Designing a small binder for a flavodoxin

The target, flavodoxin from Methanocella sp. CWC-04: MISRFGVKVKTLIVYYSRTGKTRMVAHKLSSMLGCDIEEITDKEDRSGPIGFLRSGRQARDKELIDINDLSKDPASYDMIIIGTPVWAWTMASPVRSFIHKYRDRFNKVAIFCTCGSVGADSAMSEIEVLSGKKALSFLGLKNAELKEDLCGQKLKGFVEEIKNK

The starting design, a 72-residue minibinder: DEELSEEENAKMFAMLMPIIPEVAKALIKDTGGDQPSADDFKLIRFVLEEYTPDEKLINAAIDSYKAENGIQ

The site centres on a helical stretch of the target, with nonpolar Pro49, Ile50, Phe52 and Leu53 beside Gly56 and positively charged Arg54, Arg57 and Arg60. Nearby are Arg18, Lys21 and loops carrying Trp87 to Trp89, Gly116 and Ser117. The binder faces this surface mainly with its first two helices.

All structures and outcomes here are computed, not measured. Each trial changes the current lead, initially the starting design, and is compared with it.

Is Val23 to Arg bad news for binding? This valine, on the binder's first helix, rests against the target's Leu53.

Result: Yes, predicted binding suffers badly. No reliable complex emerges, probably because a long, charged side chain is a poor partner for leucine.

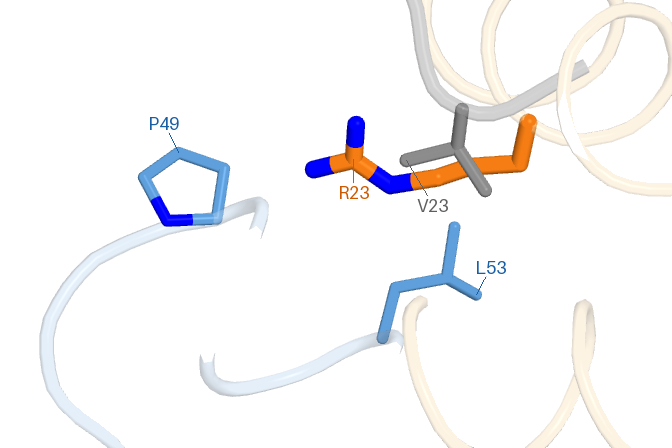
Val23 to Arg near the target's Pro49 and Leu53, with the old side chain gray, the new one orange and target residues blue. In every panel, a dashed line is a polar contact in that particular model; only those that persist from model to model count as bonds in the text.

Is binding enhanced by Val47 to Ala with Glu50 to Phe? On the second helix, Val47 meets the target's Pro49, Phe52 and Leu53, while Glu50 lies against Phe52 and forms a salt bridge with Arg18.

Result: No, it is predicted to be greatly diminished. The binder's placement becomes uncertain. Less nonpolar bulk and a lost charge pair could both contribute.

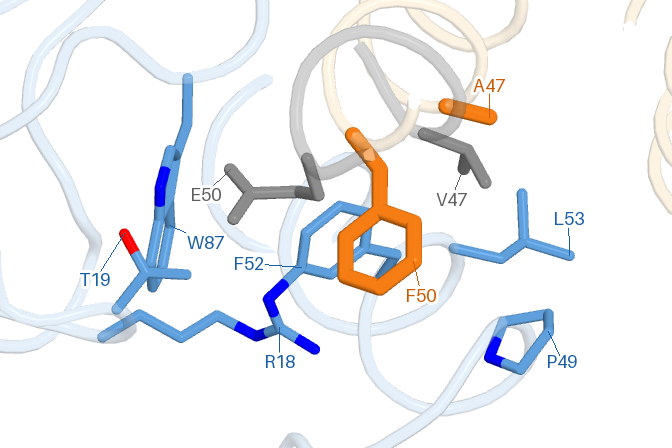
Val47 to Ala and Glu50 to Phe, with the target's Arg18, Pro49, Phe52 and Leu53.

What is the verdict on Leu27 to Met, Leu43 to Val and Val47 to Leu? All three original residues touch the target's Leu53. Leu43 also covers Gly56, Arg57 and Arg60, and Val47 meets Pro49 and Phe52.

Result: Detrimental in the prediction. Met27 and Val43 miss the target's Leu53, Leu47 misses Pro49, and the binder's Val23 also leaves Leu53. New contacts with the target's Arg60, Ala88 and Trp89 apparently cannot make up for the looser nonpolar fit.

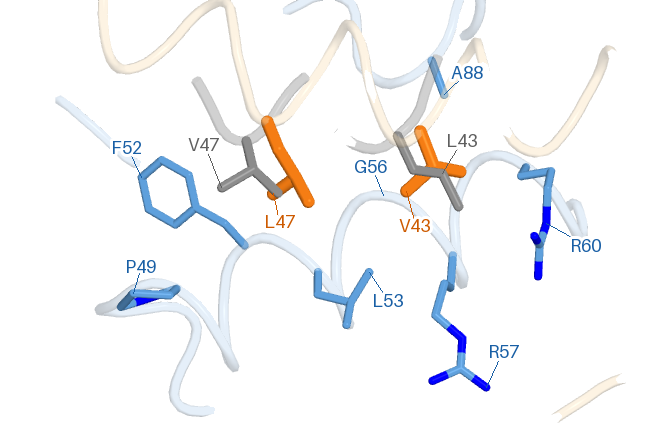
Leu43 to Val and Val47 to Leu, with the target's Pro49, Phe52, Leu53, Gly56, Arg57 and Arg60.

Does Phe46 to Pro spell trouble? The ring sits on the second helix, against the target's Phe52, Ser55, Gly56 and Trp87.

Result: Yes, modelled binding falls sharply. The complex is no longer well defined. Proline lacks the backbone hydrogen a helix needs, so it may distort this one.

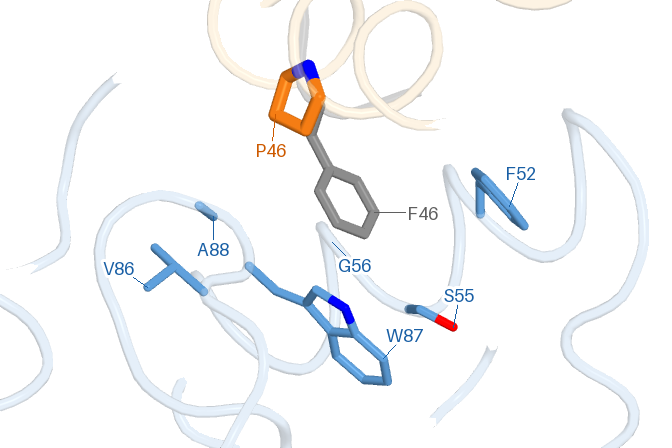
Phe46 to Pro, with the target's Phe52, Ser55, Gly56 and Trp87.

Does Val23 to Leu enhance binding? The valine's partner is the target's Leu53.

Result: Yes, predicted binding is enhanced, and this becomes the current lead. Leu23 keeps that contact and reaches the target's Pro49, although the binder's Leu43 slips off Leu53. A little more length, with no charge, seems to fill this nonpolar spot better.

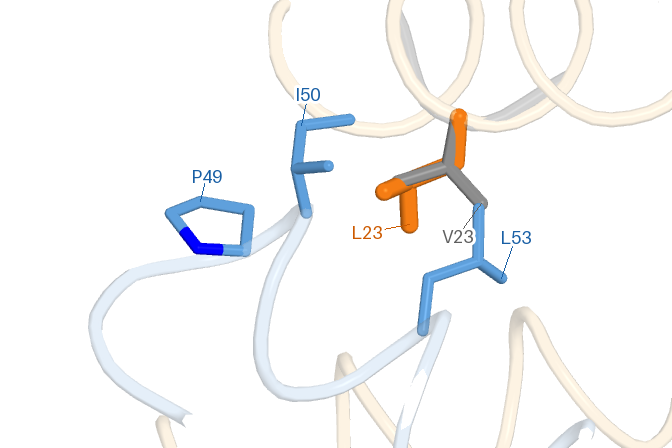
Val23 to Leu, with the target's Pro49, Ile50 and Leu53.

And the verdict on Asp39 to Glu? This second-helix residue only grazes the target's Arg60.

Result: Neutral in the model, so the lead stands. Glu39 finds no lasting partner, suggesting that the original contact matters little.

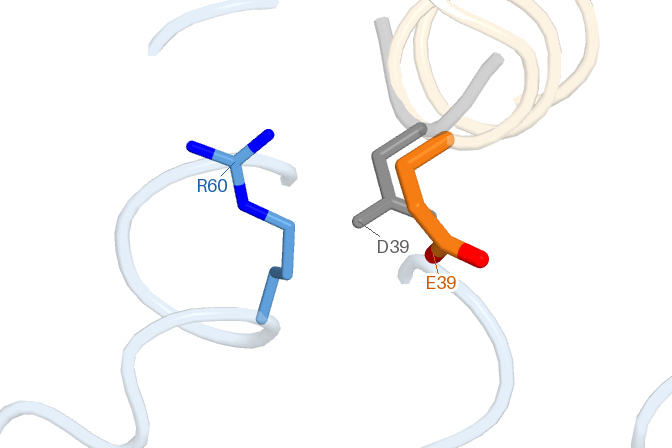
Asp39 to Glu near the target's Arg60.

Are Leu23 to His and Glu49 to Leu bad news together? Leu23 touches the target's Pro49 and Leu53. Glu49, on the second helix, meets Gly116 and hydrogen bonds to Ser117.

Result: Yes, predicted binding suffers heavily. The model cannot settle on a placement. A polar ring enters a nonpolar patch while a hydrogen bonding group disappears, and either could be responsible.

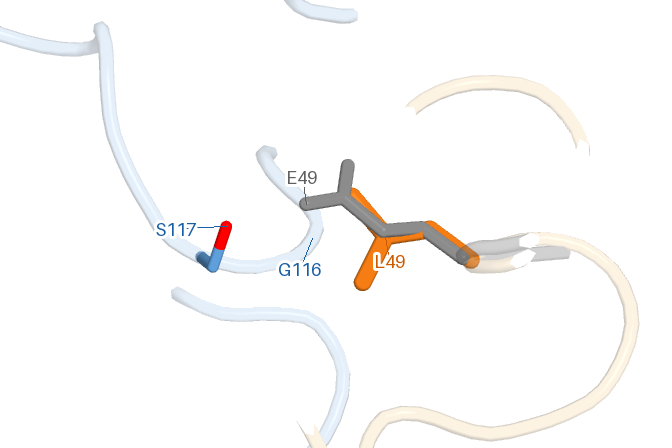
Glu49 to Leu, overlaid on the earlier pose, with the target's Gly116 and Ser117.

Is binding enhanced by Asp40 to Ile, Glu50 to Asp and Glu55 to Ser? In the current lead, Asp40 pairs with the target's Arg60, and Glu50 pairs with Arg18 and Lys21 while touching Phe52. Glu55, on the third helix, touches Ser117.

Result: No, the model has it much diminished. No dependable pose remains. Removing one acid and shortening another plausibly weakens the binder's hold on these positive residues.

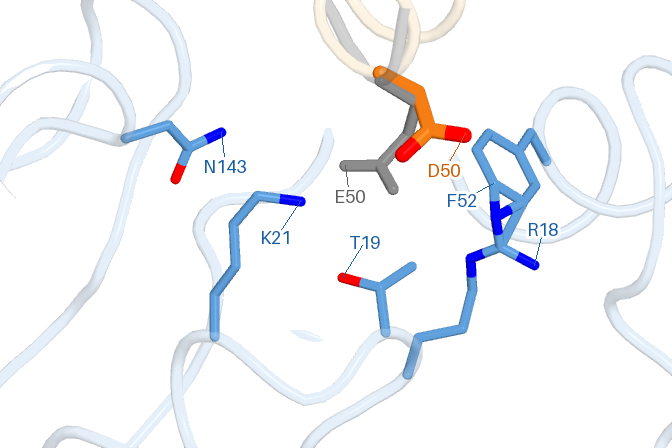
Glu50 to Asp, overlaid on the earlier pose, with the target's Arg18, Lys21 and Phe52.

What is the verdict on Ala26 to Asp with Phe46 to Gln? Ala26, on the first helix, brushes the target's Ile50 and Leu53. Phe46 lies against Phe52, Ser55, Gly56 and Trp87.

Result: Beneficial in the prediction, and both changes carry forward. Asp26 rests on the target's Ile50 and forms a salt bridge with Arg54, while Gln46 hydrogen bonds to the backbone of Ala88. The binder's Leu23 also reaches Ile50, though its Glu49 loses Gly116 and Ser117. The new polar links may outweigh the lost ring contacts, but neither change is tested alone.

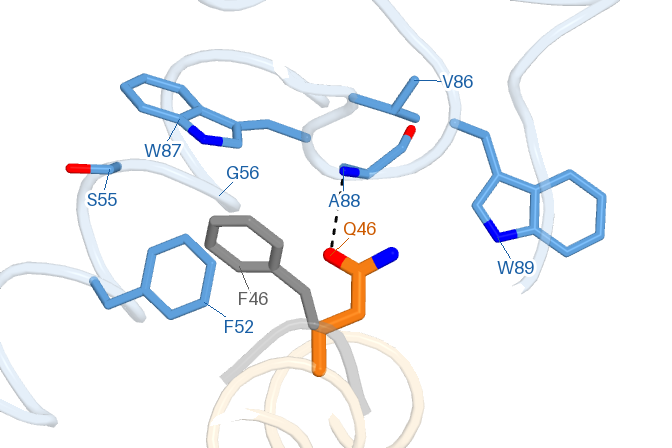
Phe46 to Gln, with the target's Phe52, Gly56, Trp87 and Ala88.

Is Glu50 to Ala bad news? The glutamate pairs with the target's Arg18 and leans on Phe52.

Result: Yes, computed binding suffers. Ala50 still touches Phe52, but the salt bridge is gone. With only this residue changed, the likeliest reading is that the acid itself contributes.

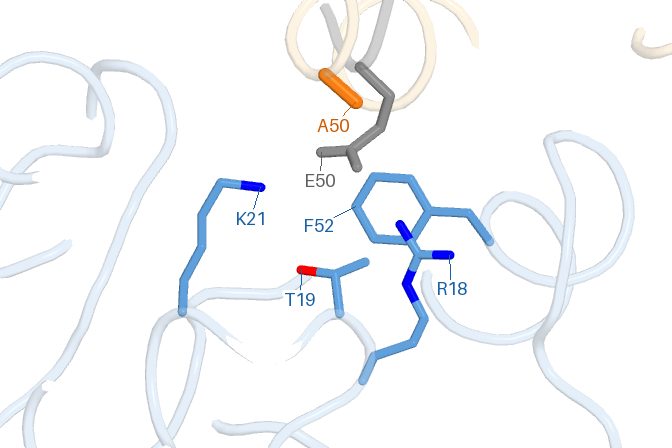
Glu50 to Ala, with the target's Arg18, Lys21 and Phe52.

Do Ile19 to Val, Leu27 to Met and Val47 to Ile enhance binding? Ile19, on the first helix, skims the target's Pro49. Leu27 touches Leu53, and Val47 meets Pro49, Phe52 and Leu53.

Result: No, predicted binding is sharply diminished. The docking becomes unreliable even though all three residues stay nonpolar, which suggests that shape matters here as well as greasiness.

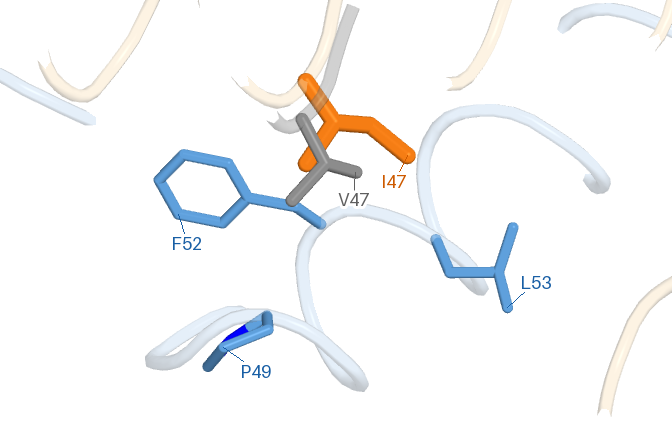
Val47 to Ile, with the target's Pro49, Phe52 and Leu53.

The verdict on Glu22 to Ala, Leu23 to Phe and Leu43 to Lys? Glu22 lightly touches the target's Ile50, Leu23 spans Pro49, Ile50 and Leu53, and Leu43 lies over Gly56 and Arg57.

Result: Strongly detrimental in the model. No convincing complex forms. Phenylalanine may crowd its spot, and lysine may be repelled by the target's arginines.

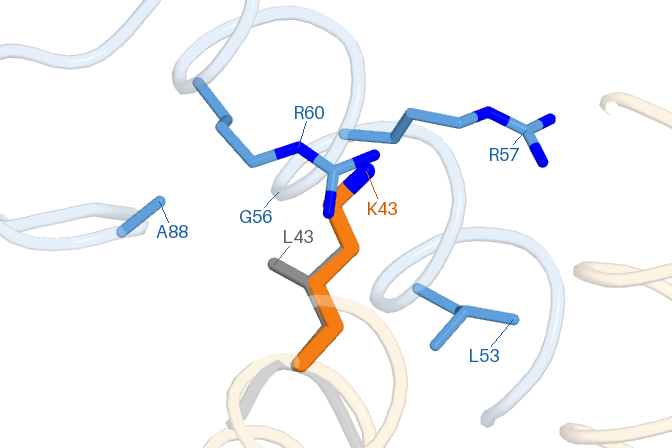
Leu43 to Lys, overlaid on the earlier pose, with the target's Gly56, Arg57 and Arg60.

Are Leu27 to Ile, Asp30 to Glu and Glu55 to Pro bad news? Leu27 touches the target's Leu53, Asp30 on the same helix forms a salt bridge with Arg57, and Glu55 now has no steady partner.

Result: No, good news: predicted binding rises, and all three join the current lead. Ile27 stays on the target's Leu53, Glu30 lies against Arg57 without the salt bridge, and Pro55 makes no lasting contact. The binder's Glu49 regains its hydrogen bond to Ser117. That may help, but the contacts do not clearly explain the gain.

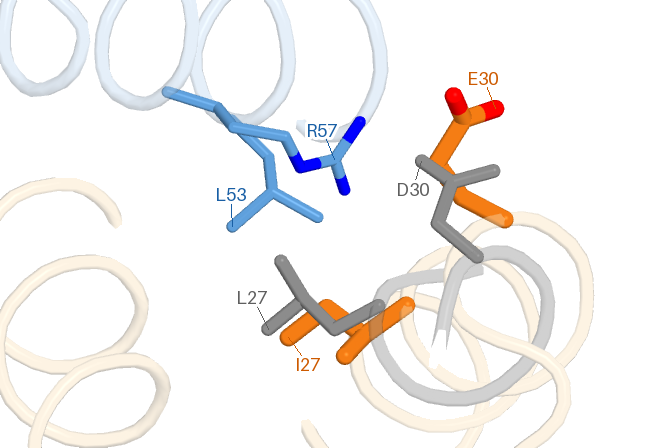
Leu27 to Ile and Asp30 to Glu, with the target's Leu53 and Arg57.

Is binding enhanced by Ile19 to Met, Glu30 to Tyr and Glu50 to Asp? Ile19 touches the target's Pro49 and Glu30 its Arg57. Glu50 pairs with Arg18 and Lys21 beside Phe52.

Result: No, it is greatly diminished in the prediction. Met19 keeps Pro49, and Tyr30 keeps Arg57 and adds a hydrogen bond to Arg54. Asp50 holds Arg18 and Phe52 but loses Lys21. Shorter reach there and one less negative charge may hurt, though the contacts hardly account for so large a drop.

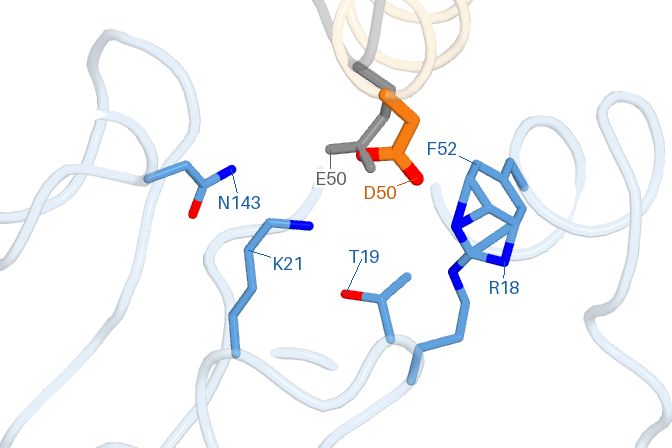
Glu50 to Asp, with the target's Arg18, Lys21 and Phe52.

What is the verdict on Asp54 to Asn? This binder loop residue has no steady contact with the target.

Result: Neutral in the prediction, and the change is not kept. Asn54 also stays clear, which probably explains the outcome, although the binder's Leu43 loses touch with the target's Arg60.

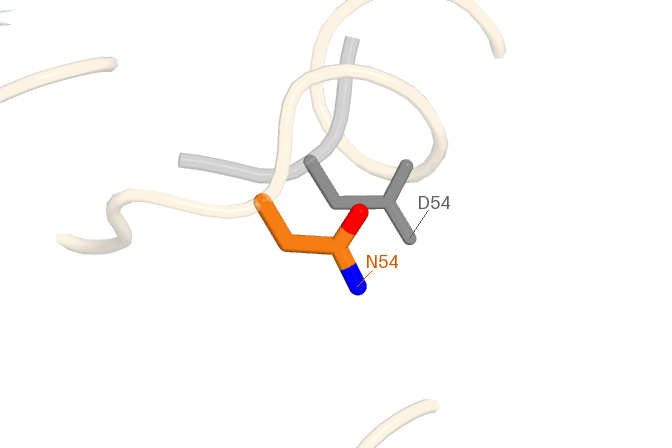
Asp54 to Asn, with no target residue close enough to draw.

Do Leu43 to Val, Gln46 to Ile and Glu49 to Gln spell trouble? Leu43 covers the target's Gly56, Arg57 and Arg60. Gln46 hydrogen bonds to the Ala88 backbone, and Glu49 to Ser117.

Result: Yes, modelled binding suffers severely. The binder has no clear placement. Valine has less reach, isoleucine's side chain cannot hydrogen bond, and glutamine drops a charge, so the cause may be shared.

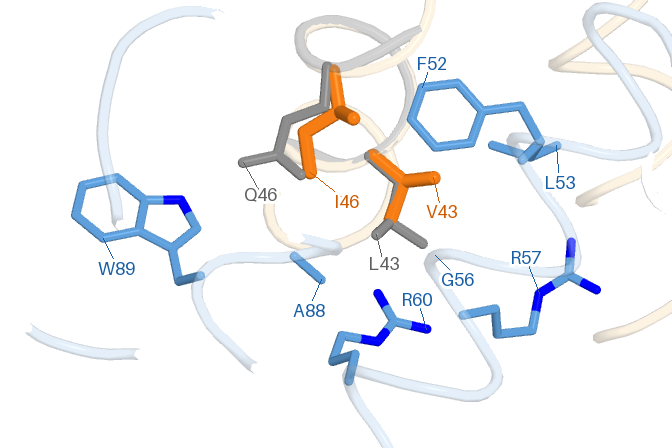
Leu43 to Val and Gln46 to Ile, overlaid on the earlier pose, with the target's Gly56, Arg57, Arg60 and Ala88.

Do Glu30 to Gln and Leu43 to Asn enhance binding? Both original residues lie against the target's Arg57, and Leu43 also meets Gly56 and Arg60.

Result: No, predicted binding is much diminished. The pose becomes doubtful. Glutamine gives up a charge near arginine, and asparagine is probably poor cover for the surface that glycine leaves exposed.

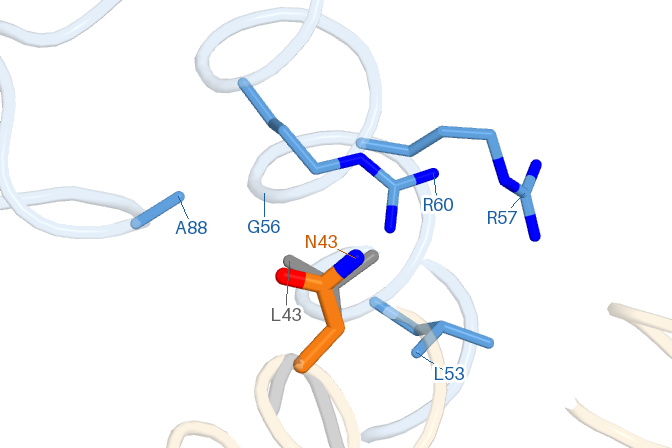
Leu43 to Asn, overlaid on the earlier pose, with the target's Gly56, Arg57 and Arg60.

The verdict on Ile27 to Met with Glu49 to Lys? Ile27 touches the target's Leu53, and Glu49 hydrogen bonds to Ser117.

Result: Very detrimental in the model. No trustworthy arrangement appears. Flexible methionine may fit Leu53 less snugly, and lysine brings positive charge to an already positive site.

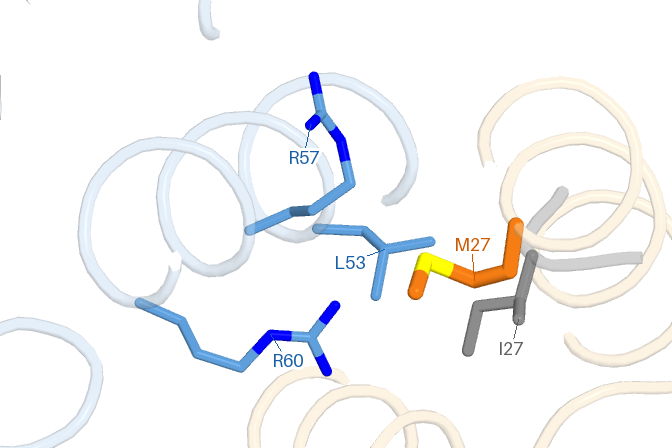
Ile27 to Met, with the target's Leu53, Arg57 and Arg60.

Is Ile71 to Val bad news? It sits in the binder's tail, with no steady target contact.

Result: No, the prediction is neutral, and the lead stands. Val71 has no partner either, so trimming it probably leaves the interface alone.

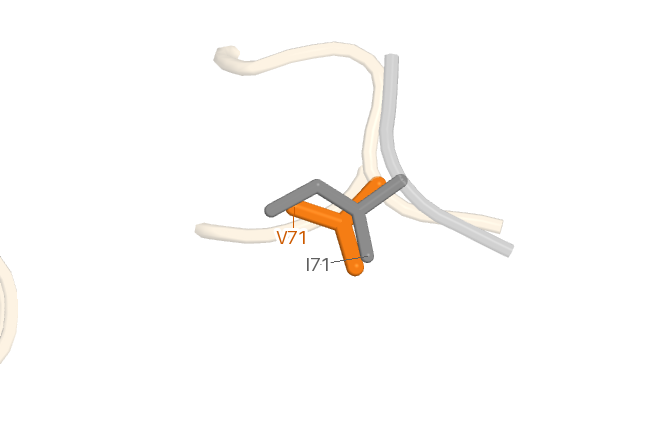
Ile71 to Val, with no target residue close enough to draw.

The best design overall carries Val23 to Leu, Ala26 to Asp, Leu27 to Ile, Asp30 to Glu, Phe46 to Gln and Glu55 to Pro. Its interface is confidently modelled, and its predicted binding is far better than the starting design's.

Its sequence is: DEELSEEENAKMFAMLMPIIPELAKDIIKETGGDQPSADDFKLIRQVLEEYTPDPKLINAAIDSYKAENGIQ

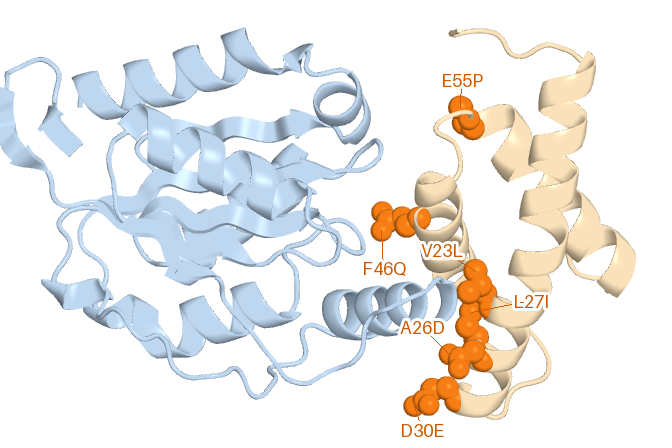
The final complex, with the target pale blue, the binder pale orange and side chains that differ from the start as orange spheres.

The predictions favor a close nonpolar fit over the target's Pro49, Ile50, Phe52 and Leu53, supplied by the binder's Ile19, Leu23, Ile27 and Val47. Leu43 extends that cover over the target's Gly56 and neighbouring arginines. The clearest single gain is leucine at position 23.

Around this core, they favor acids facing the target's positive residues: Asp26 at Arg54 and Arg57, Glu30 beside Arg57, Asp40 at Arg60, and Glu50 at Arg18 and Lys21. Toward the target's loops, the best design offers hydrogen bonds, from Gln46 to the Ala88 backbone and from Glu49 to Ser117.

They disfavor arginine at binder position 23, proline at 46 and alanine at 50, each tested alone. Methionine at 27, aspartate at 50 and the replacements tried at 43, 47 and 49 appear only in losing combinations, so treat those as cautions. Conservative changes at 39, 54 and 71 make little predicted difference.